# Shaping an antibody against maize Single myb histone 3

The starting design is an antibody Fv that sits mainly on the helices of the H15 domain of maize Single myb histone 3.

Target: TPPKYGAMIMEALSELNQPNGSDIDAIFDFIKQRHVVQSTFRRFLPSKLRRLADSNKIEKVDNFYRLPD

Starting design: VH: EVQLVESGGGLVQPGGSLRLSCAASGFTFSRSAINWVRQAPGKGLEWVGEIDSEKHDYTTHYAESVKGRFTISRDDSKNSLYLQMNSLKTEDTAVYYCARMGADGYDSSRDVIYKDPWGQGTTVTVSS VL: DIVMTQTPLSLSVTPGQPASISCKSSQSLLFDDDVVLLNWVLQKPGQSPQRLIYEDSYRNSGVPDRFSGSGSGTDFTLKISRVEAEDVGVYYCMQELETDTFGQGTKLEIK

Computed backbone of the complex, before any changes:
Amino acid sequence: TPPKYGAMIMEALSELNQPNGSDIDAIFDFIKQRHVVQSTFRRFLPSKLRRLADSNKIEKVDNFYRLPD
Amino acid sequence: EVQLVESGGGLVQPGGSLRLSCAASGFTFSRSAINWVRQAPGKGLEWVGEIDSEKHDYTTHYAESVKGRFTISRDDSKNSLYLQMNSLKTEDTAVYYCARMGADGYDSSRDVIYKDPWGQGTTVTVSS
Amino acid sequence: DIVMTQTPLSLSVTPGQPASISCKSSQSLLFDDDVVLLNWVLQKPGQSPQRLIYEDSYRNSGVPDRFSGSGSGTDFTLKISRVEAEDVGVYYCMQELETDTFGQGTKLEIK
Repeated sequence: TPPKYGAMIMEALSELNQPNGSDIDAIFDFIKQRHVVQSTFRRFLPSKLRRLADSNKIEKVDNFYRLPD
Repeated sequence: EVQLVESGGGLVQPGGSLRLSCAASGFTFSRSAINWVRQAPGKGLEWVGEIDSEKHDYTTHYAESVKGRFTISRDDSKNSLYLQMNSLKTEDTAVYYCARMGADGYDSSRDVIYKDPWGQGTTVTVSS
Repeated sequence: DIVMTQTPLSLSVTPGQPASISCKSSQSLLFDDDVVLLNWVLQKPGQSPQRLIYEDSYRNSGVPDRFSGSGSGTDFTLKISRVEAEDVGVYYCMQELETDTFGQGTKLEIK
């Protein structure tokens, strides 16, 4: 079964639970600590975050990402 | 202005070694993954390898054709990238370019922005 | 390594006419079930390569809408709806799923 990075991002944001959200570095570090990640993920995490934000599954304010209220 | 300038090319015999350098300016080198790409005479582009930033543990990746013979390194304090080429073969003859091939930003409306700066290249000729 | 195979290797087109370039990868370029890591790159004579299309079908900033990309996980097509003189050069498909690999290139010339 291929990895589900969208789900890992949602997990990271839920668990980090920062009032103003988390930046890319925090999200990547959280995921790296819990999961085996492909090197490709490092390069395309911004694209995955953008796609999640565009579909309204997460919110982006400046450089910070969080789950919607 | 973003610039990448390669140097160190030359003529070398098969089995020899050569070290190429790439000097970068005009962007935050220390936060960027940088690539080596080559183009043999009359041929297309061939990716050689990359080295990632310190944030990503300076992870390197290489094309299978050069793995074990070429080593990429960087010195962020000098904005410099290096390619150590050992056990050179005639098929390594090419113009070698350094390039940054990653997103430069994201348009808030929809899209990734790529600029993909490349150097002018330095020529390596492997011949008896 | 992932092998990228382009056809044709050479294309001669009358100005104003369409052009189509195909690229096949030796394995799927699908990342995480939704991102296709296939790019189209143009190297104009005497210039460094420039990215036209990223993630299979998205035009890079500043690229005219006469360029379009499409594809499945292994079969990709770049289309130019109306070729102009400025479009001459060598077109490469390039995968970014595992390392980076270019196709052989397609040289586009004006007839």

Every structure, gain, loss and neutral result here is computed, not measured. Antibody residues are marked HC (heavy chain) or LC (light chain) and numbered sequentially along each chain; unmarked residues are the target's.

LC Phe31 and LC Leu37 cover an aromatic patch comprising Tyr5, Phe41 and Phe44, while acidic LC side chains pair with Arg43, Lys48 and Arg51. The HC loops rest against Asp25, Phe28, Arg42, Pro46 and Arg50.

## 1. LC position 35

The first variant puts isoleucine in place of LC Val35, which touches Arg51. Predicted binding is improved, and this becomes the parent sequence for subsequent swaps. Isoleucine also reaches Ser47 and Lys48, so its extra carbon probably fills space along the helix.

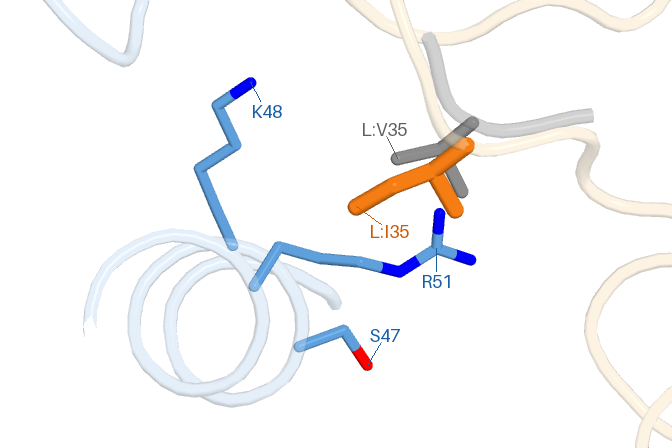
Isoleucine (orange) in place of LC Val35 (gray), with the target's Ser47, Lys48 and Arg51 (blue). Dashes in these pictures mark polar contacts in a single prediction; only those that persist from model to model count as bonds in the text.

## 2. HC position 56

Phenylalanine goes in place of HC His56, which lies against Phe28 and hydrogen-bonds to Arg42. The swap is predicted to destabilize the complex and is dropped. Phenylalanine touches both neighbors but cannot form the hydrogen bond, a plausible cost in this setting.

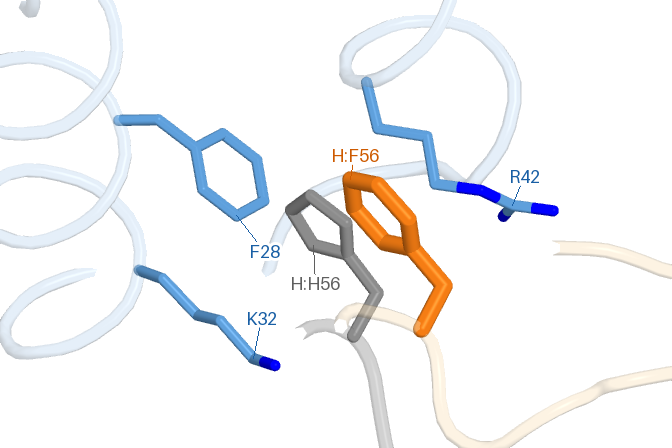
Phenylalanine in place of HC His56, near Phe28, Lys32 and Arg42.

## 3. LC position 99

This variant has leucine in place of LC Thr99, which only grazes Arg43. Predicted binding is unchanged, and the parent sequence stands. Leucine is equally peripheral, so its larger nonpolar surface apparently finds little to cover.

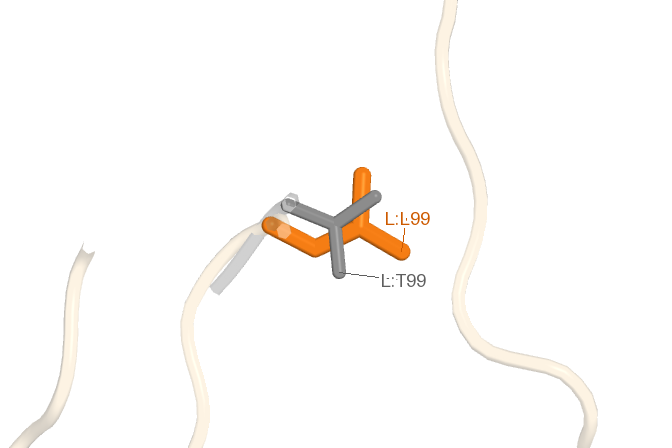
Leucine in place of LC Thr99, with no target residue close enough to show.

## 4. LC position 96

Tryptophan stands in place of LC Glu96, which forms a salt bridge with Arg43 and touches Phe44. The result is a predicted loss, so glutamate stays. Tryptophan contacts both residues, with a backbone hydrogen bond to Arg43, but the salt bridge disappears and the antibody shifts. The ring may be too bulky here.

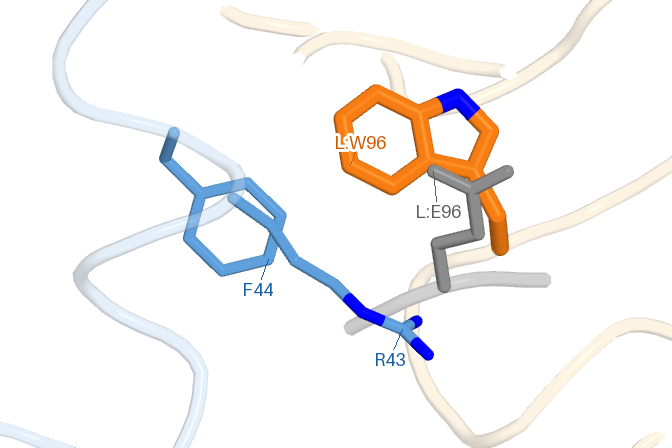
Tryptophan in place of LC Glu96, beside Arg43 and Phe44.

## 5. HC position 110, LC positions 33 and 34

Glutamate goes in place of HC Arg110, tyrosine in place of LC Asp33 and histidine in place of LC Asp34. The arginine pairs with Asp54, and both aspartates with Lys48. Predicted binding holds level, and none is kept. Tyrosine meets Pro2 and Lys4, while glutamate and histidine make backbone hydrogen bonds to Arg50 and Arg51, respectively. New packing may offset the lost salt bridges.

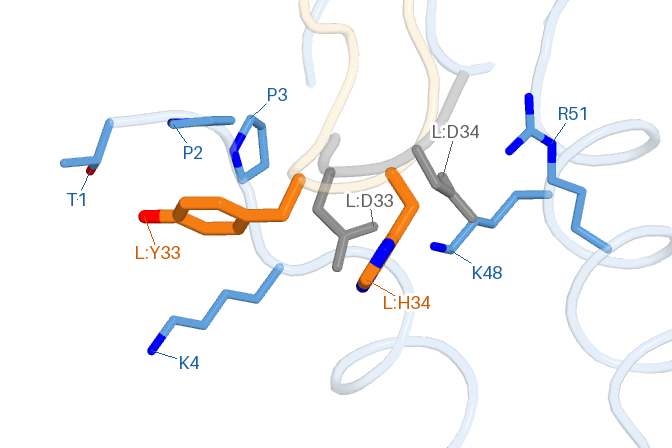
Tyrosine and histidine in place of LC Asp33 and LC Asp34, near Pro2, Lys4, Lys48 and Arg51.

## 6. LC position 34

Glutamate appears in place of LC Asp34, which bonds to Lys48 and Arg51. The swap is predicted to be neutral and is left behind. The longer acid still pairs with Lys48 and leans on Arg51, suggesting that either length serves.

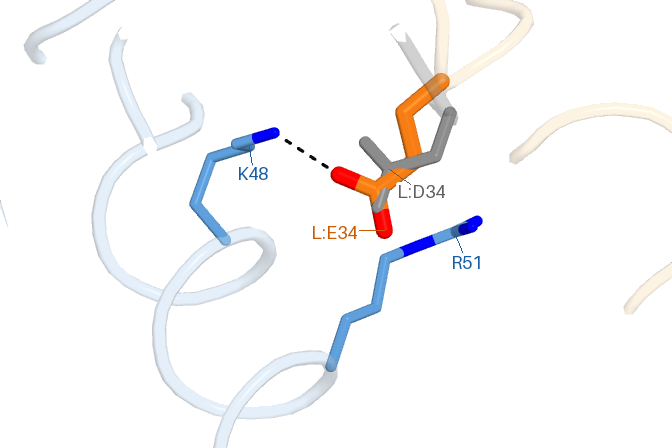
Glutamate in place of LC Asp34, beside Lys48 and Arg51.

## 7. HC positions 31, 55 and 103

This variant has lysine in place of HC Arg31, histidine in place of HC Lys55 and tyrosine in place of HC Ala103. Of the old residues, the first skims Arg42, the second pairs with Asp29 and the third lacks a lasting contact. Predicted binding is unchanged, as is the parent sequence. The new lysine finds no steady partner, histidine engages Asp25 and Phe28, and tyrosine covers Pro46 and Ser47. These additions may merely balance the contacts lost.

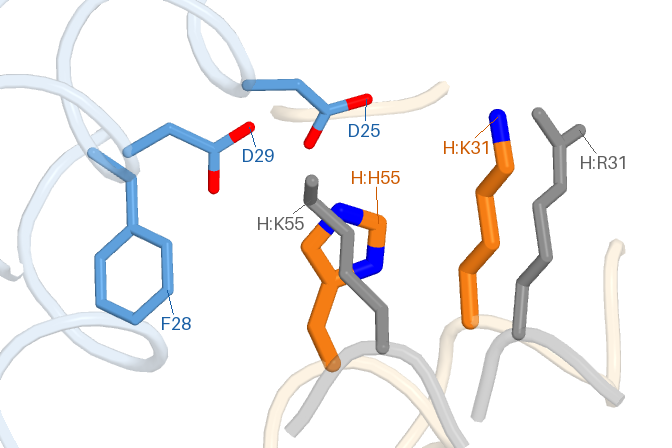
Histidine and lysine in place of HC Lys55 and HC Arg31, with Asp25, Phe28 and Asp29.

## 8. HC positions 55 and 56, LC positions 37 and 96

Histidine goes in place of HC Lys55, the partner of Asp29, and phenylalanine in place of HC His56, which touches Phe28 and Arg42. Phenylalanine in place of LC Leu37 and threonine in place of LC Glu96 accompany them; both old LC residues touch Phe44, and the glutamate pairs with Arg43. The combination is predicted to stabilize the complex and becomes the parent sequence.

The antibody settles differently. Histidine hydrogen-bonds to Asp29, HC Phe56 keeps its neighbors, and LC Phe37 spans Arg43 and Phe44. Threonine makes a backbone hydrogen bond to Arg43, which now pairs with HC Glu50. Because HC Phe56 alone is unfavorable, the other swaps probably outweigh or accommodate it, though none can be credited individually.

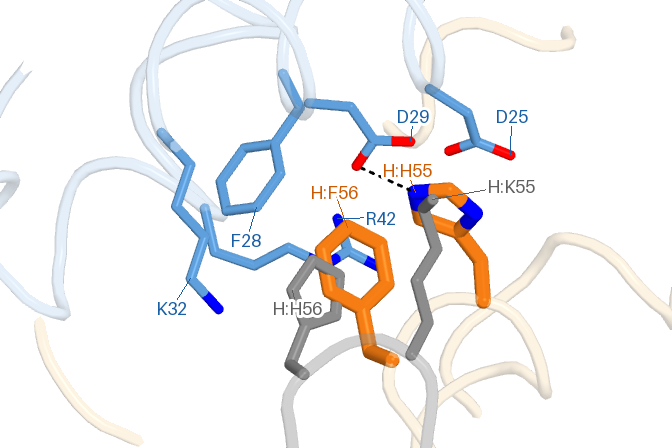
Histidine and phenylalanine in place of HC Lys55 and HC His56, near Asp25, Phe28, Asp29 and Arg42.

## 9. LC positions 54, 58 and 96

Glutamine goes in place of the framework residue LC Tyr54, and tryptophan in place of both LC Tyr58 and LC Thr96. The originals contact Arg50, Arg51 and Arg43, respectively. Predicted binding is sharply reduced, and the variant is discarded. Both tryptophans lie against arginines, but glutamine loses Arg50, and LC Phe31 leaves Thr40 and Phe41. Lost aromatic packing and crowding at LC position 96 could both contribute.

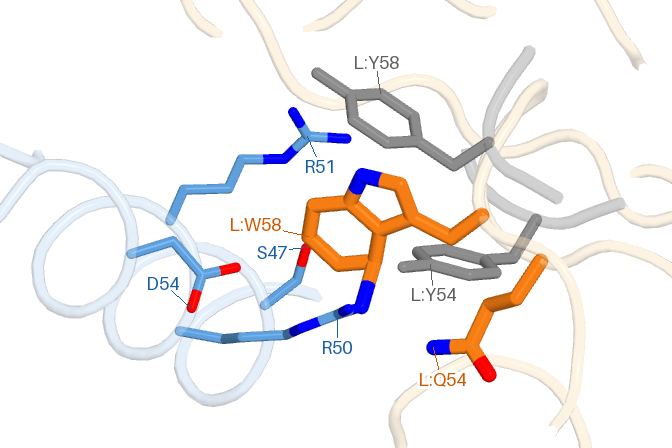
Glutamine and tryptophan in place of LC Tyr54 and LC Tyr58, near Arg50 and Arg51.

## 10. HC position 53

Tyrosine stands in place of HC Ser53, which scarcely reaches Arg42. No real change in binding is predicted, so serine stays. The ring rests on Asp25 and hydrogen-bonds to it; the contacts do not explain why this brings no benefit.

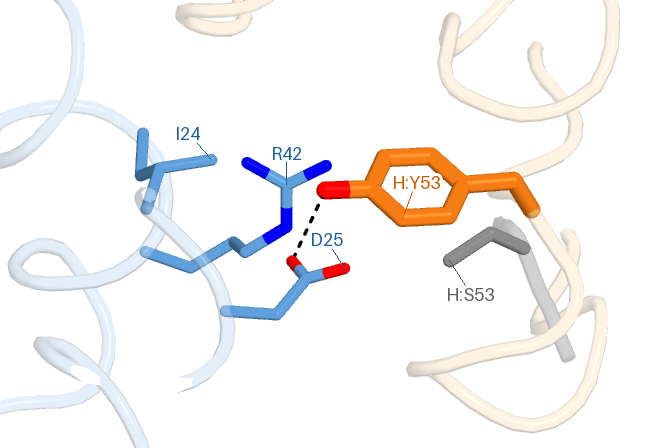
Tyrosine in place of HC Ser53, near Ile24, Asp25 and Arg42.

## 11. HC positions 33, 53 and 103

This variant combines glutamate in place of HC Ala33 with tyrosine in place of both HC Ser53 and HC Ala103. The first position has no steady partner, and the others brush Arg42 and Pro46. A slight predicted gain makes this the parent sequence.

Glutamate pairs with Arg43, HC Tyr53 engages Asp25, and HC Tyr103 covers Pro46 and Arg50 while hydrogen-bonding to Tyr65. Larger side chains plausibly close gaps, although their separate contributions are unresolved.

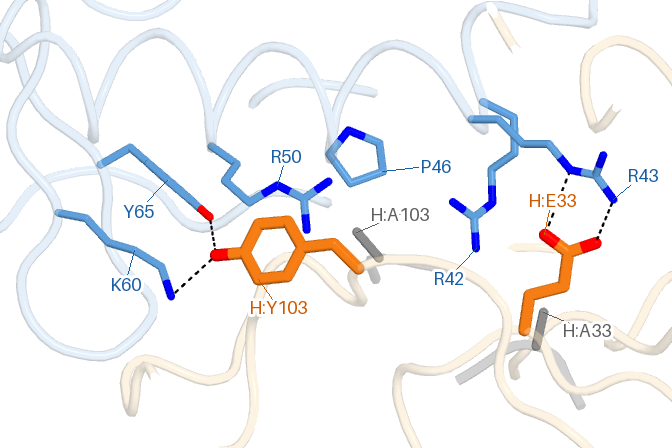
Glutamate and tyrosine in place of HC Ala33 and HC Ala103, with Arg43, Pro46, Arg50 and Tyr65.

## 12. HC position 103, LC positions 58 and 99

Alanine goes in place of HC Tyr103, which contacts Pro46, Arg50 and Tyr65. Asparagine in place of LC Tyr58, beside Arg51, and leucine in place of LC Thr99, backbone-bonded to Arg43, complete the variant. Predicted binding is about the same, and the parent sequence remains. Leucine preserves the backbone bond, while the smaller residues hardly reach the target, suggesting that neither ring is essential.

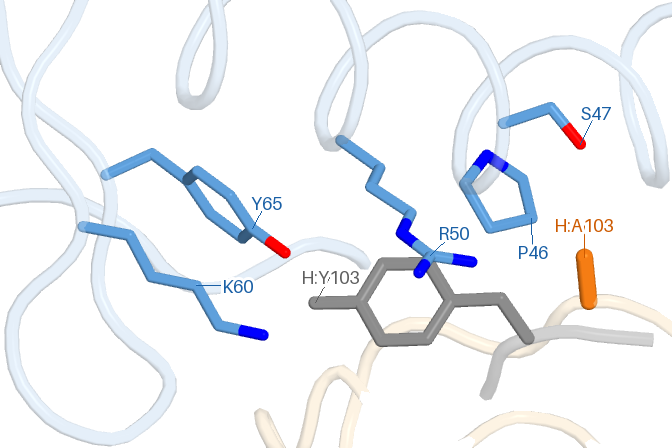
Alanine in place of HC Tyr103, with Pro46, Ser47, Arg50 and Tyr65.

## 13. HC position 103, LC positions 34 and 99

Here glycine stands in place of HC Tyr103, glutamate in place of LC Asp34 and arginine in place of LC Thr99. The tyrosine and threonine have the contacts just described; the aspartate touches Phe44 and pairs with Lys48 and Arg51. The set is predicted to diminish binding greatly and is dropped.

Glycine only grazes Pro46, glutamate retains just Lys48, and arginine keeps the backbone bond. Positive charge near Arg43 is a plausible liability, perhaps compounded by the lost contacts.

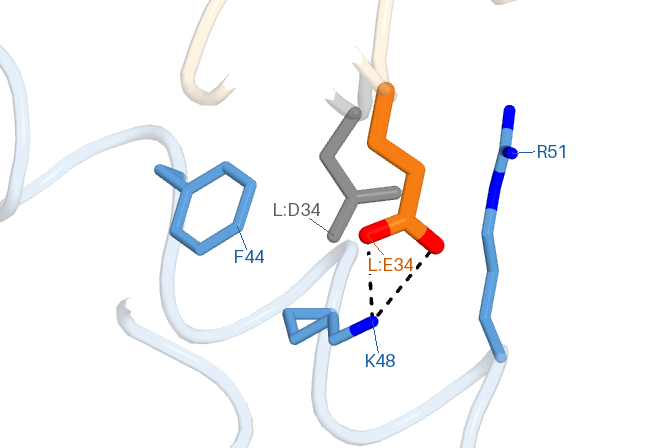
Glutamate in place of LC Asp34, near Phe44, Lys48 and Arg51.

## 14. HC position 56, LC positions 31 and 54

Aspartate goes in place of HC Phe56, serine in place of LC Phe31 and tryptophan in place of LC Tyr54. The old rings cover, in order, Phe28 and Arg42, the aromatic patch, and Arg50. A large predicted loss rules the variant out. The antibody shifts, aspartate pairs with Lys32, serine merely skims Phe44, and tryptophan stays on Arg50. Removing the phenylalanines probably sacrifices important nonpolar packing, though no swap is isolated.

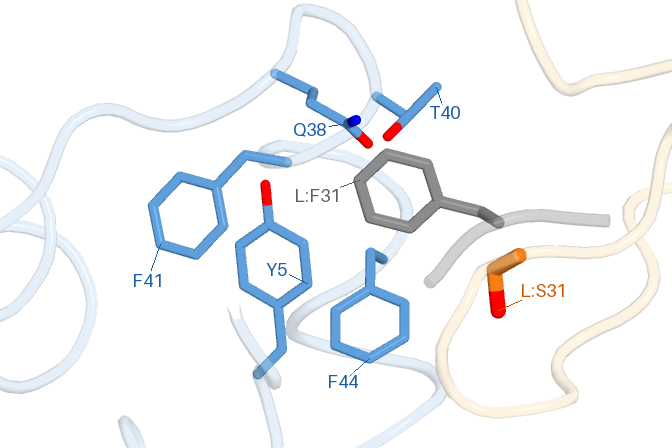
Serine in place of LC Phe31, with Tyr5, Gln38, Thr40, Phe41 and Phe44.

## 15. HC positions 53 and 103, LC position 99

This variant has arginine in place of HC Tyr53, glycine in place of HC Tyr103 and leucine in place of LC Thr99. The originals engage Asp25, the surface around Pro46, and Arg43, respectively. Predicted binding is unchanged, and nothing carries forward. Arginine forms a salt bridge with Asp25, glycine loses contact, and leucine keeps the backbone bond. Tolerance of glycine here suggests that the LC swaps drive the loss in variant 13.

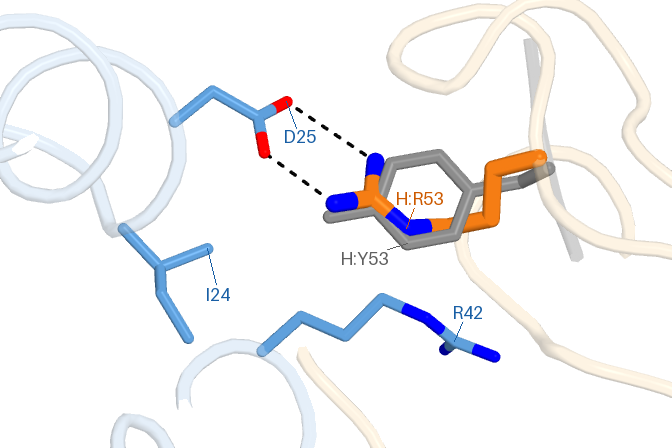
Arginine in place of HC Tyr53, near Ile24, Asp25 and Arg42.

## 16. LC position 97

Aspartate goes in place of LC Leu97, which lies against Thr40 and makes a backbone hydrogen bond to it. The swap is predicted to destabilize the complex strongly, so leucine stays. Aspartate only brushes Thr40 and Arg43. It likely trades a close fit for a charge without a partner.

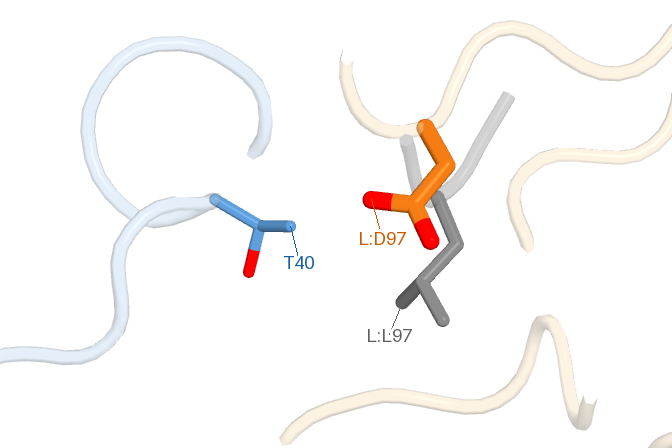
Aspartate in place of LC Leu97, beside Thr40.

## The resulting design

Variant 11, which inherits the swaps of variants 1 and 8, is the best overall. Its interface is modelled with confidence, and predicted binding is greatly improved over the start.

Final design: VH: EVQLVESGGGLVQPGGSLRLSCAASGFTFSRSEINWVRQAPGKGLEWVGEIDYEHFDYTTHYAESVKGRFTISRDDSKNSLYLQMNSLKTEDTAVYYCARMGYDGYDSSRDVIYKDPWGQGTTVTVSS VL: DIVMTQTPLSLSVTPGQPASISCKSSQSLLFDDDIVFLNWVLQKPGQSPQRLIYEDSYRNSGVPDRFSGSGSGTDFTLKISRVEAEDVGVYYCMQTLETDTFGQGTKLEIK

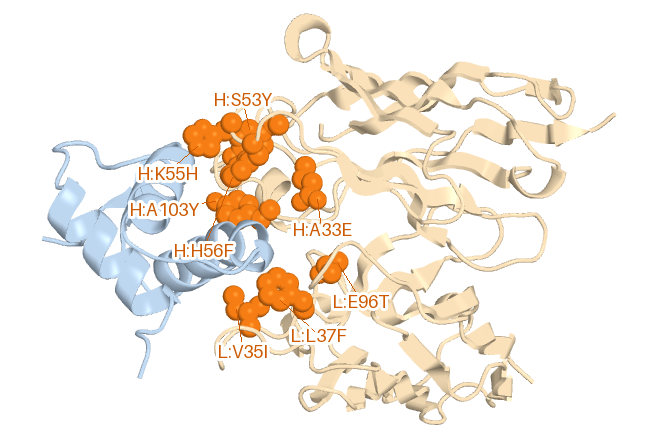
The final complex, with the target pale blue, the antibody pale orange and changed side chains as orange spheres.

## What the target wants

The predictions favor nonpolar packing around Thr40 and Phe44. Single swaps support isoleucine at LC position 35 and leucine at LC position 97. Combined swaps point, less directly, to phenylalanine at LC positions 31 and 37 and compact threonine at LC position 96.

Around this core, the favored model meets positive charges with acids: HC Glu33, HC Glu50 and LC Asp100 at Arg43, LC Asp34 at Lys48 and Arg51, and LC Glu55 at Arg50 and Arg51. A ring at HC position 56 covers Phe28, while HC positions 53 and 103 accept varied side chains.

The predictions disfavor aspartate at LC position 97 and tryptophan at LC position 96. More tentatively, they argue against arginine at LC position 99 and against removing the rings that cover the target's aromatic residues.